# Antibody changes against a DUF4248 domain-containing protein

The target is a DUF4248 domain-containing protein from Bacteroidota.

Target sequence: MKRLEMTPKDVVQITAKSERYGREQIKKIKLHYKKQPHQILTIEEYCQYSGLDYQNILIFLNAHR

Starting Fv, with heavy (HC) and light (LC) chains each numbered sequentially: VH: QVQLVQSGSELKKPGASVRISCKASGYTFTSYVINWVRQAPGQGLEWMGWIIAYSGKPTYAQAFTGRFVFSLDTSVNTAYLQINSLEAGDTAVYYCARGTRRRPLSLYYWGQGTLVTVSS VL: QSALTQPPSASGSPGQSVTISCTGTSSNIGQFDIVSWYQQHPGSAPKLIIYEVSKRPSGVPDRFSGSKSGNTASLTVSGLQAEDEADYYCSSLDSNTLGVFGGGTKLTVL

All structures here are predicted, and every effect on binding is computed from them rather than measured.

## CDR-L1 and the other binding loops

Step 1. With the starting design as the template, LC F32 in CDR-L1 rests against target I14, T15 and L52. What does LC F32L do?

Result: The variant is predicted to bind worse, and the template stays. Leucine keeps only the T15 contact, probably because it cannot span the two hydrophobic side chains as the phenyl ring does.

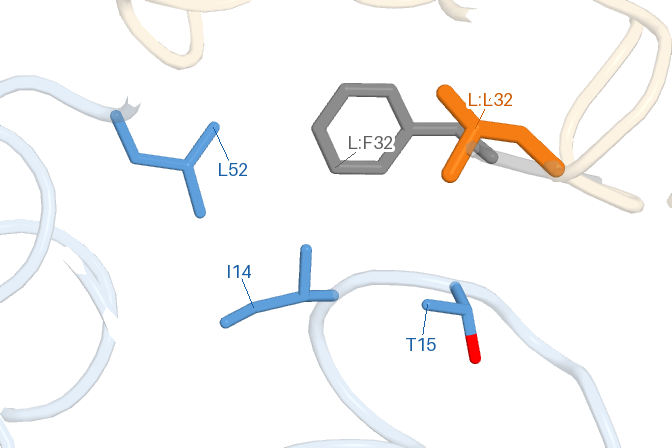
LC F32L with target I14, T15 and L52, showing the old side chain in gray, the new one in orange and the target's residues in blue. These views use one predicted model apiece and draw its polar contacts as dashes; the text follows the consensus of the predictions, so the two can differ.

Step 2. HC P104 and L105 in CDR-H3 both lie on target F60. LC D33 pairs its backbone with target T15, contacts A16 and forms a salt bridge with K17. How do HC P104L, HC L105M and LC D33W fare together?

Result: Computed binding goes down sharply, and the variant cannot be placed reliably. Losing the salt bridge or proline's restraint on the loop could each matter, but their effects cannot be separated.

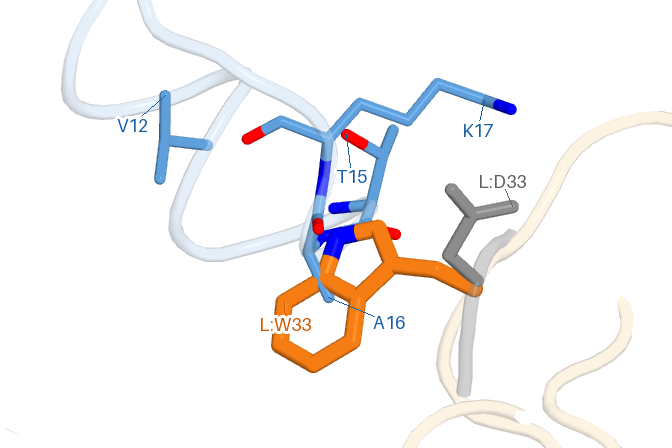
LC D33W laid onto the template's pose, with target V12, T15, A16 and K17.

Step 3. HC R102 grazes target H64, LC Q31 leans on target L52, and the LC N96 backbone hydrogen-bonds to target N56. What follows from HC R102N, LC Q31G and LC N96D?

Result: Predicted affinity is much lower. HC N102 sits closer against H64 and LC D96 keeps the backbone bond, but LC G31 leaves L52 and only brushes T15. Elsewhere, HC V33 gains target A63, LC I34 trades target A16 for I14 and F60, and HC K57 loses target I59. The missing glutamine side chain may contribute, as may a new negative charge near target D53.

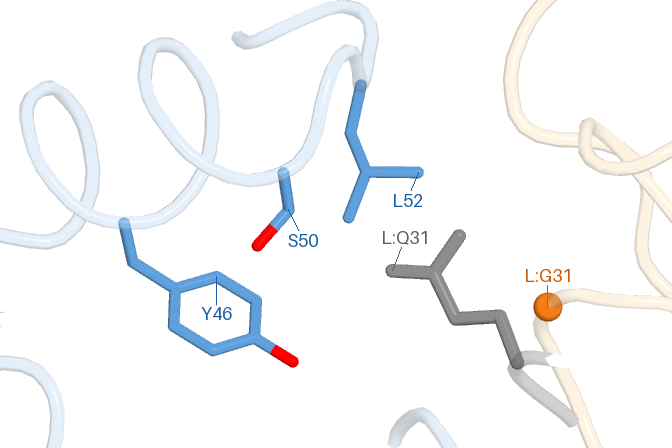
LC Q31G with target Y46, S50 and L52.

Step 4. HC V33 just reaches target A63, HC W50 lies against target F60, and LC I34 covers target T15 and A16. What happens with HC V33I, HC W50T and LC I34V?

Result: This design is expected to be a weaker binder. HC I33 fits against A63 and the HC R102 backbone gains a hydrogen bond to target Q13. However, HC T50 has no lasting contact, and LC V34 only skims I14, T15 and A16. The two smaller side chains plausibly give up more than is gained.

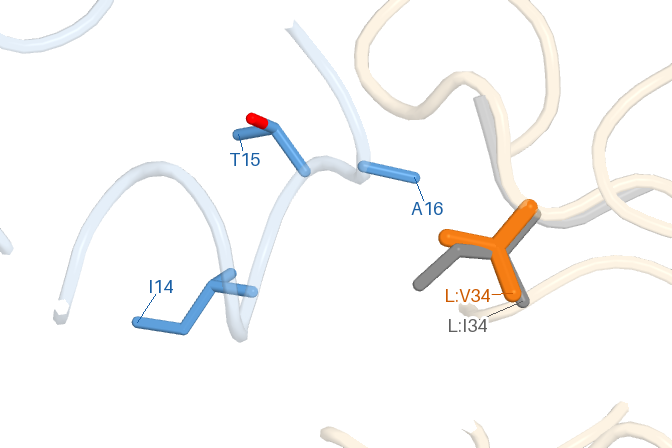
LC I34V with target I14, T15 and A16.

Step 5. LC F32 spans target I14, T15 and L52, LC L93 lightly touches I14, and LC N96 bonds through its backbone to target N56. What about LC F32Y, L93V and N96K?

Result: The combination is predicted to bind far worse, so the starting design remains the template. No dependable complex emerges, leaving no contacts to show which change is responsible.

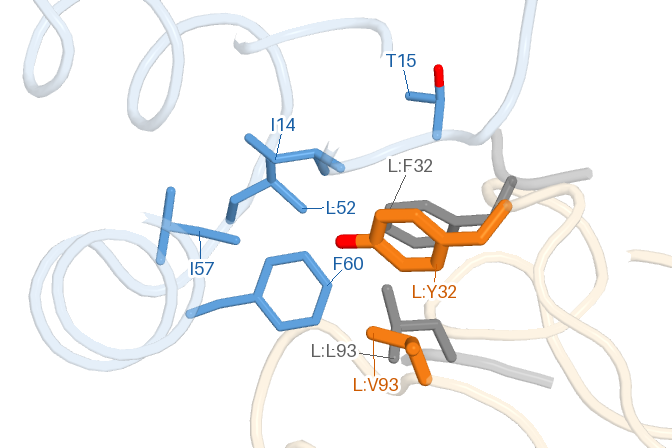
LC F32Y and L93V with target I14, T15, L52, I57 and F60.

## CDR-L3 and the target's helical face

Step 6. HC K57 in CDR-H2 lies along target I59. In CDR-L3, LC S95 contacts target L52 and pairs backbones with D53, while LC T97 meets target I57. What do HC K57F, LC S95I and LC T97Y do?

Result: Computed binding goes up, and all three changes enter the new template. HC F57 stays on I59. LC I95 keeps the backbone pairing and now rests on G51. LC Y97 reaches I14, I57 and F60 and hydrogen-bonds to the I14 backbone, while LC Q31 gains a bond to the target S50 backbone. Larger nonpolar surfaces seem to suit this hydrophobic face, though this step credits no single change.

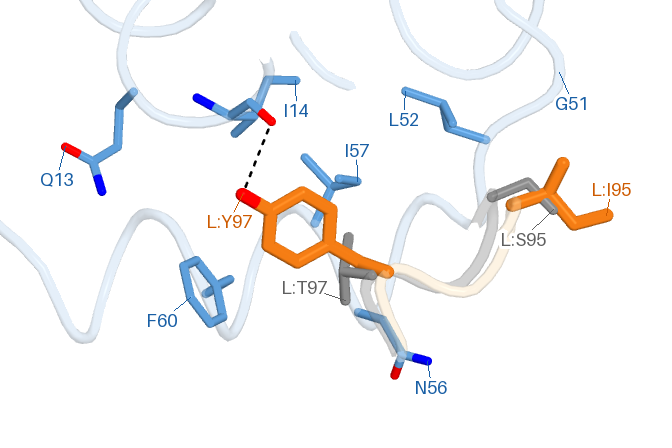
LC T97Y and S95I with target Q13, I14, G51, L52, N56, I57 and F60.

Step 7. LC Y97 now contacts target I14, I57 and F60 and bonds to the I14 backbone. How does LC Y97M compare?

Result: Predicted affinity is lower, and tyrosine stays. Methionine touches the same three residues plus N56, and LC I95 picks up L52, but the hydrogen bonds to I14 and from LC Q31 to S50 disappear. Greasy contact alone apparently cannot replace a rigid ring with an anchoring hydroxyl.

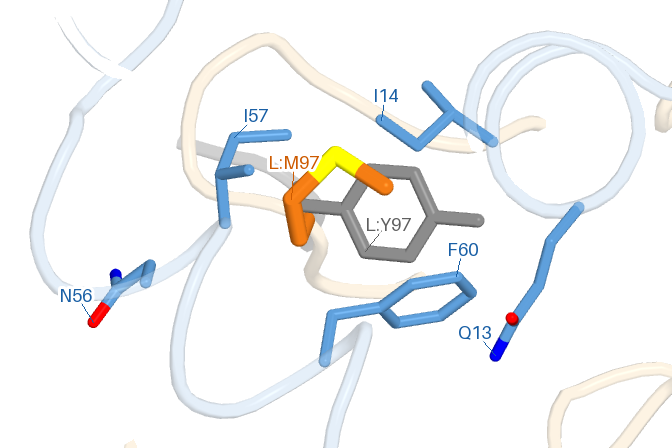
LC Y97M with target Q13, I14, N56, I57 and F60.

## The light chain around target I14 and L52

Step 8. HC L105 has no persistent target contact in this template. LC F32 meets target I14, T15 and L52, and LC I34 meets T15 and A16. What comes of HC L105I, LC F32Y and LC I34L?

Result: The variant is expected to be a much weaker binder. HC I105 remains out of contact and LC L34 keeps both partners, but LC Y32 holds only T15, and LC Q31 loses its bond to S50. Position 32 is the likeliest cause, as an added hydroxyl may fit poorly beside I14 and L52.

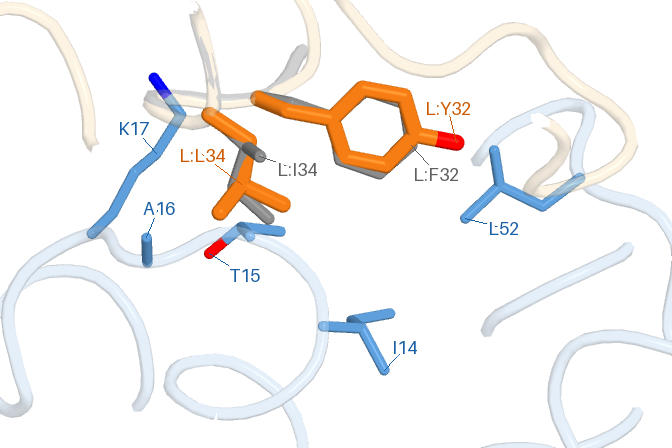
LC F32Y and I34L with target I14, T15, A16, K17 and L52.

Step 9. LC I95 rests on target G51 and pairs backbones with D53, while HC L105 and LC F32 sit as before. What if HC L105I, LC F32V and LC I95F come together?

Result: Computed binding goes down steeply. LC V32 retains only T15, LC F95 merely skims G51, L52 and D53 without the backbone bond, and HC I105 brushes F60. LC Y97 gains L52 as LC Q31 loses it. Valine may be too short at 32, and phenylalanine too bulky at 95.

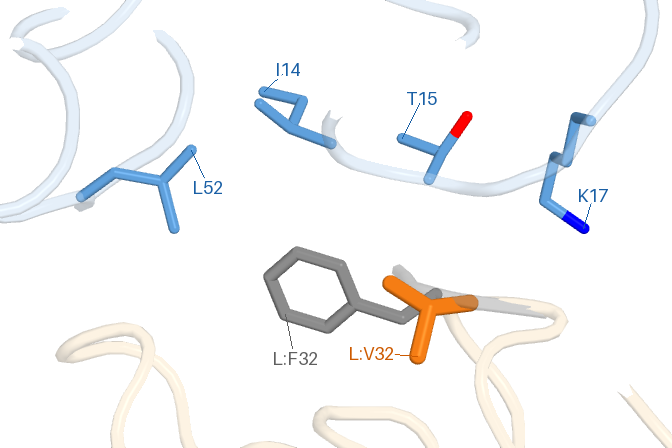
LC F32V with target I14, T15, K17 and L52.

Step 10. HC Y54 lies on target A63, LC D33 engages target T15, A16 and K17, and LC Y97 bonds to the target I14 backbone amid its hydrophobic contacts. What is the effect of HC Y54D, LC D33V and LC Y97F?

Result: Predicted affinity is far lower, and the binder's position is uncertain. The changes remove a ring, a salt-bridging carboxylate and a hydrogen-bonding hydroxyl at once, so any of them could contribute.

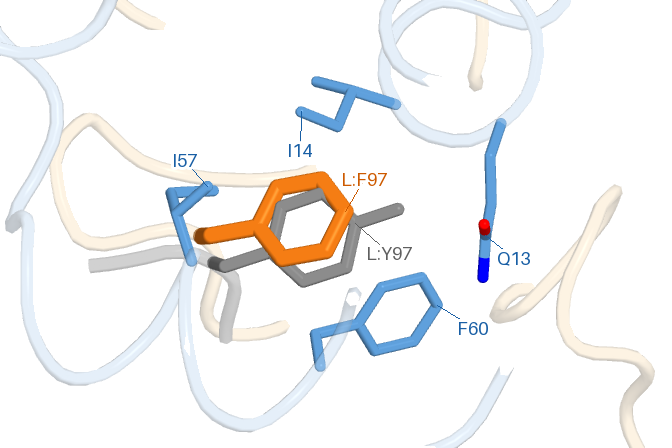
LC Y97F with target Q13, I14, I57 and F60.

Step 11. LC I95 sits against target G51, with its backbone bonded to D53. What does LC I95S, a return to the starting residue, do?

Result: It is predicted to bind much worse, with no trustworthy placement. Serine can make the same backbone bond, so isoleucine's nonpolar bulk or branched shape probably matters. The starting design does dock with serine, which suggests that this need depends on the other changes from step 6.

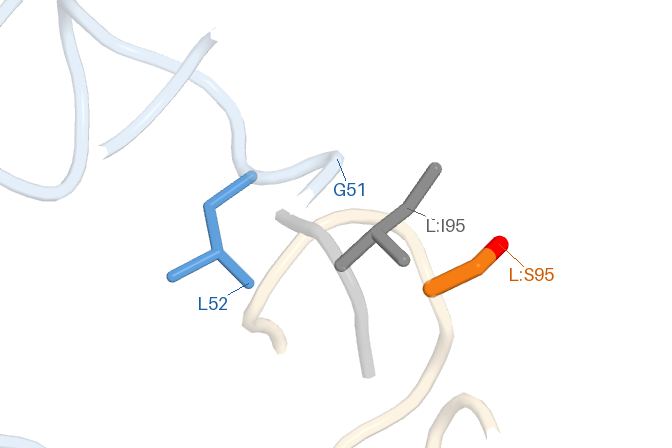
LC I95S laid onto the template's pose, with target G51 and L52.

Step 12. LC F32 still bridges target I14, T15 and L52. How does LC F32L fare on the present template?

Result: Computed binding goes down a long way, and the model settles on no reliable complex. With step 1, this isolates the cost of the change in two backgrounds. Leucine, valine and tyrosine all lose I14 and L52 wherever contacts can be read, pointing to a fit specific to phenylalanine.

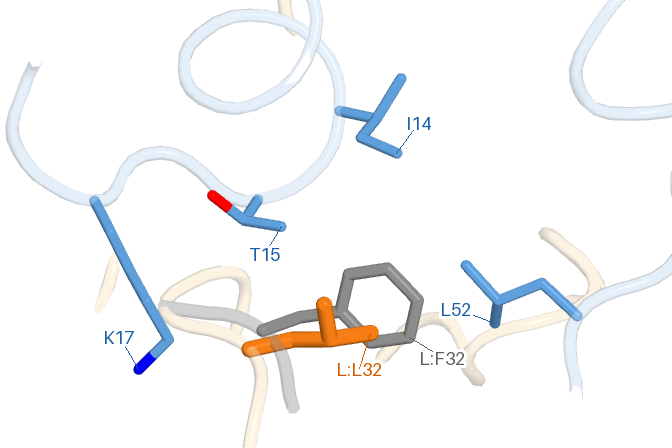
LC F32L laid onto the template's pose, with target I14, T15, K17 and L52.

## CDR-H2 along target I59, F60 and A63

Step 13. HC W50 lies against target I59 and F60. What happens with HC W50E?

Result: A far weaker binder is expected, and its docking is uncertain. Glutamate brings a charge to a nonpolar patch. Threonine also loses contact here in step 4, so the broad indole surface is probably what counts.

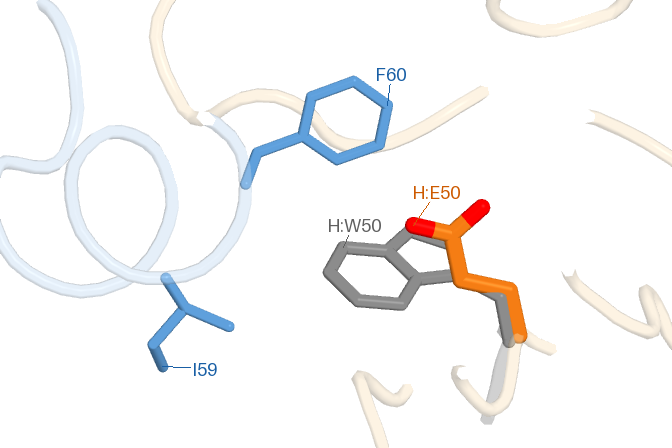
HC W50E laid onto the template's pose, with target I59 and F60.

Step 14. HC Y54 rests on target A63. What does HC Y54W do?

Result: Predicted affinity is much lower, with no dependable arrangement of the complex, and the template is unchanged. Tryptophan may be the wrong shape for this spot, but one contact with alanine does not explain so large a loss.

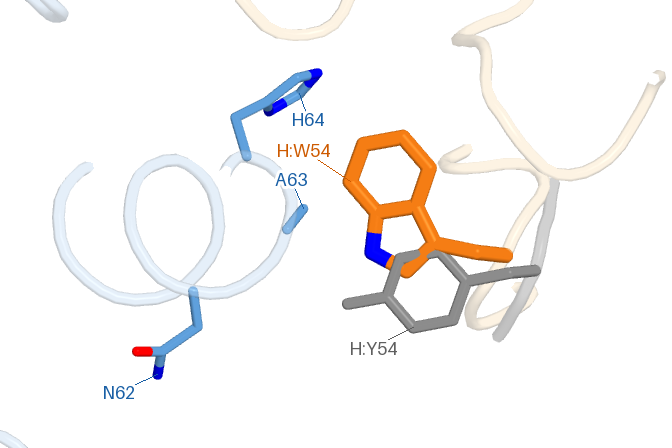
HC Y54W laid onto the template's pose, with target N62, A63 and H64.

## CDR-L3 beside target D53 and N56

Step 15. LC N96 hydrogen-bonds to target N56 through its backbone. What does LC N96K do alone?

Result: The variant is predicted to bind better and becomes the template. Lysine keeps the backbone bond and adds a salt bridge with target D53, the likely source of the gain. LC I95 also gains L52, while HC R103 loses a bond to the target V12 backbone. The loss in step 5, which includes this change, therefore probably comes from its companions or the earlier template.

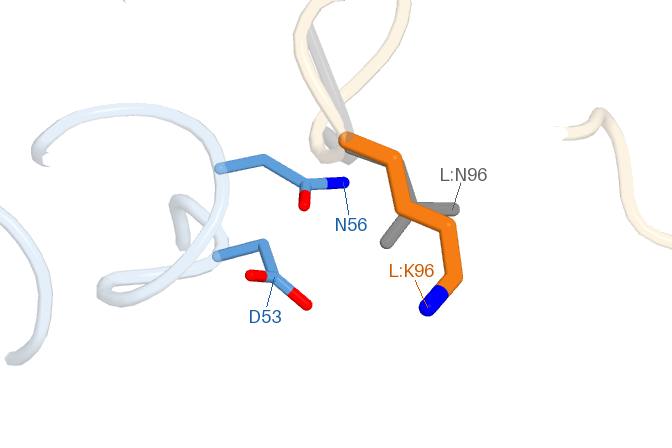
LC N96K with target D53 and N56.

## The whole interface

The best design carries HC K57F and LC S95I, N96K and T97Y. Its predicted affinity is higher than the starting design's, and its interface is modelled with moderate confidence.

Final sequence: VH: QVQLVQSGSELKKPGASVRISCKASGYTFTSYVINWVRQAPGQGLEWMGWIIAYSGFPTYAQAFTGRFVFSLDTSVNTAYLQINSLEAGDTAVYYCARGTRRRPLSLYYWGQGTLVTVSS VL: QSALTQPPSASGSPGQSVTISCTGTSSNIGQFDIVSWYQQHPGSAPKLIIYEVSKRPSGVPDRFSGSKSGNTASLTVSGLQAEDEADYYCSSLDIKYLGVFGGGTKLTVL

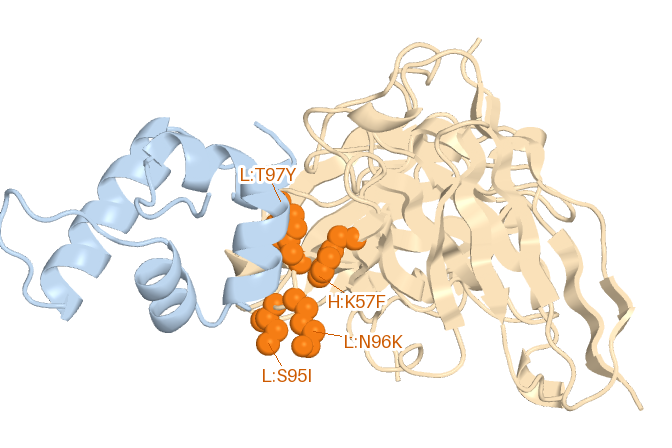
The final complex, with the target in pale blue, the binder in pale orange and the side chains that differ from the start as orange spheres.

The predictions favor covering the target's hydrophobic face with closely fitted side chains. Single changes support phenylalanine at LC 32 across target I14, T15 and L52, isoleucine at LC 95 on G51 and L52, and tyrosine at LC 97 against I14, I57 and F60. They also support keeping HC W50 and Y54, which meet target F60 and A63 in the step 6 template. HC F57 on target I59 is retained but never tested alone.

Around that face, the models pair opposite charges: LC K96 with target D53 and, on evidence from combined changes only, LC D33 with target K17. They also preserve backbone bonds from LC 33, 95 and 96 to target T15, D53 and N56. The predictions argue against shrinking the hydrophobic anchors, putting a negative charge at HC 50, or assuming that one aromatic ring can stand in for another.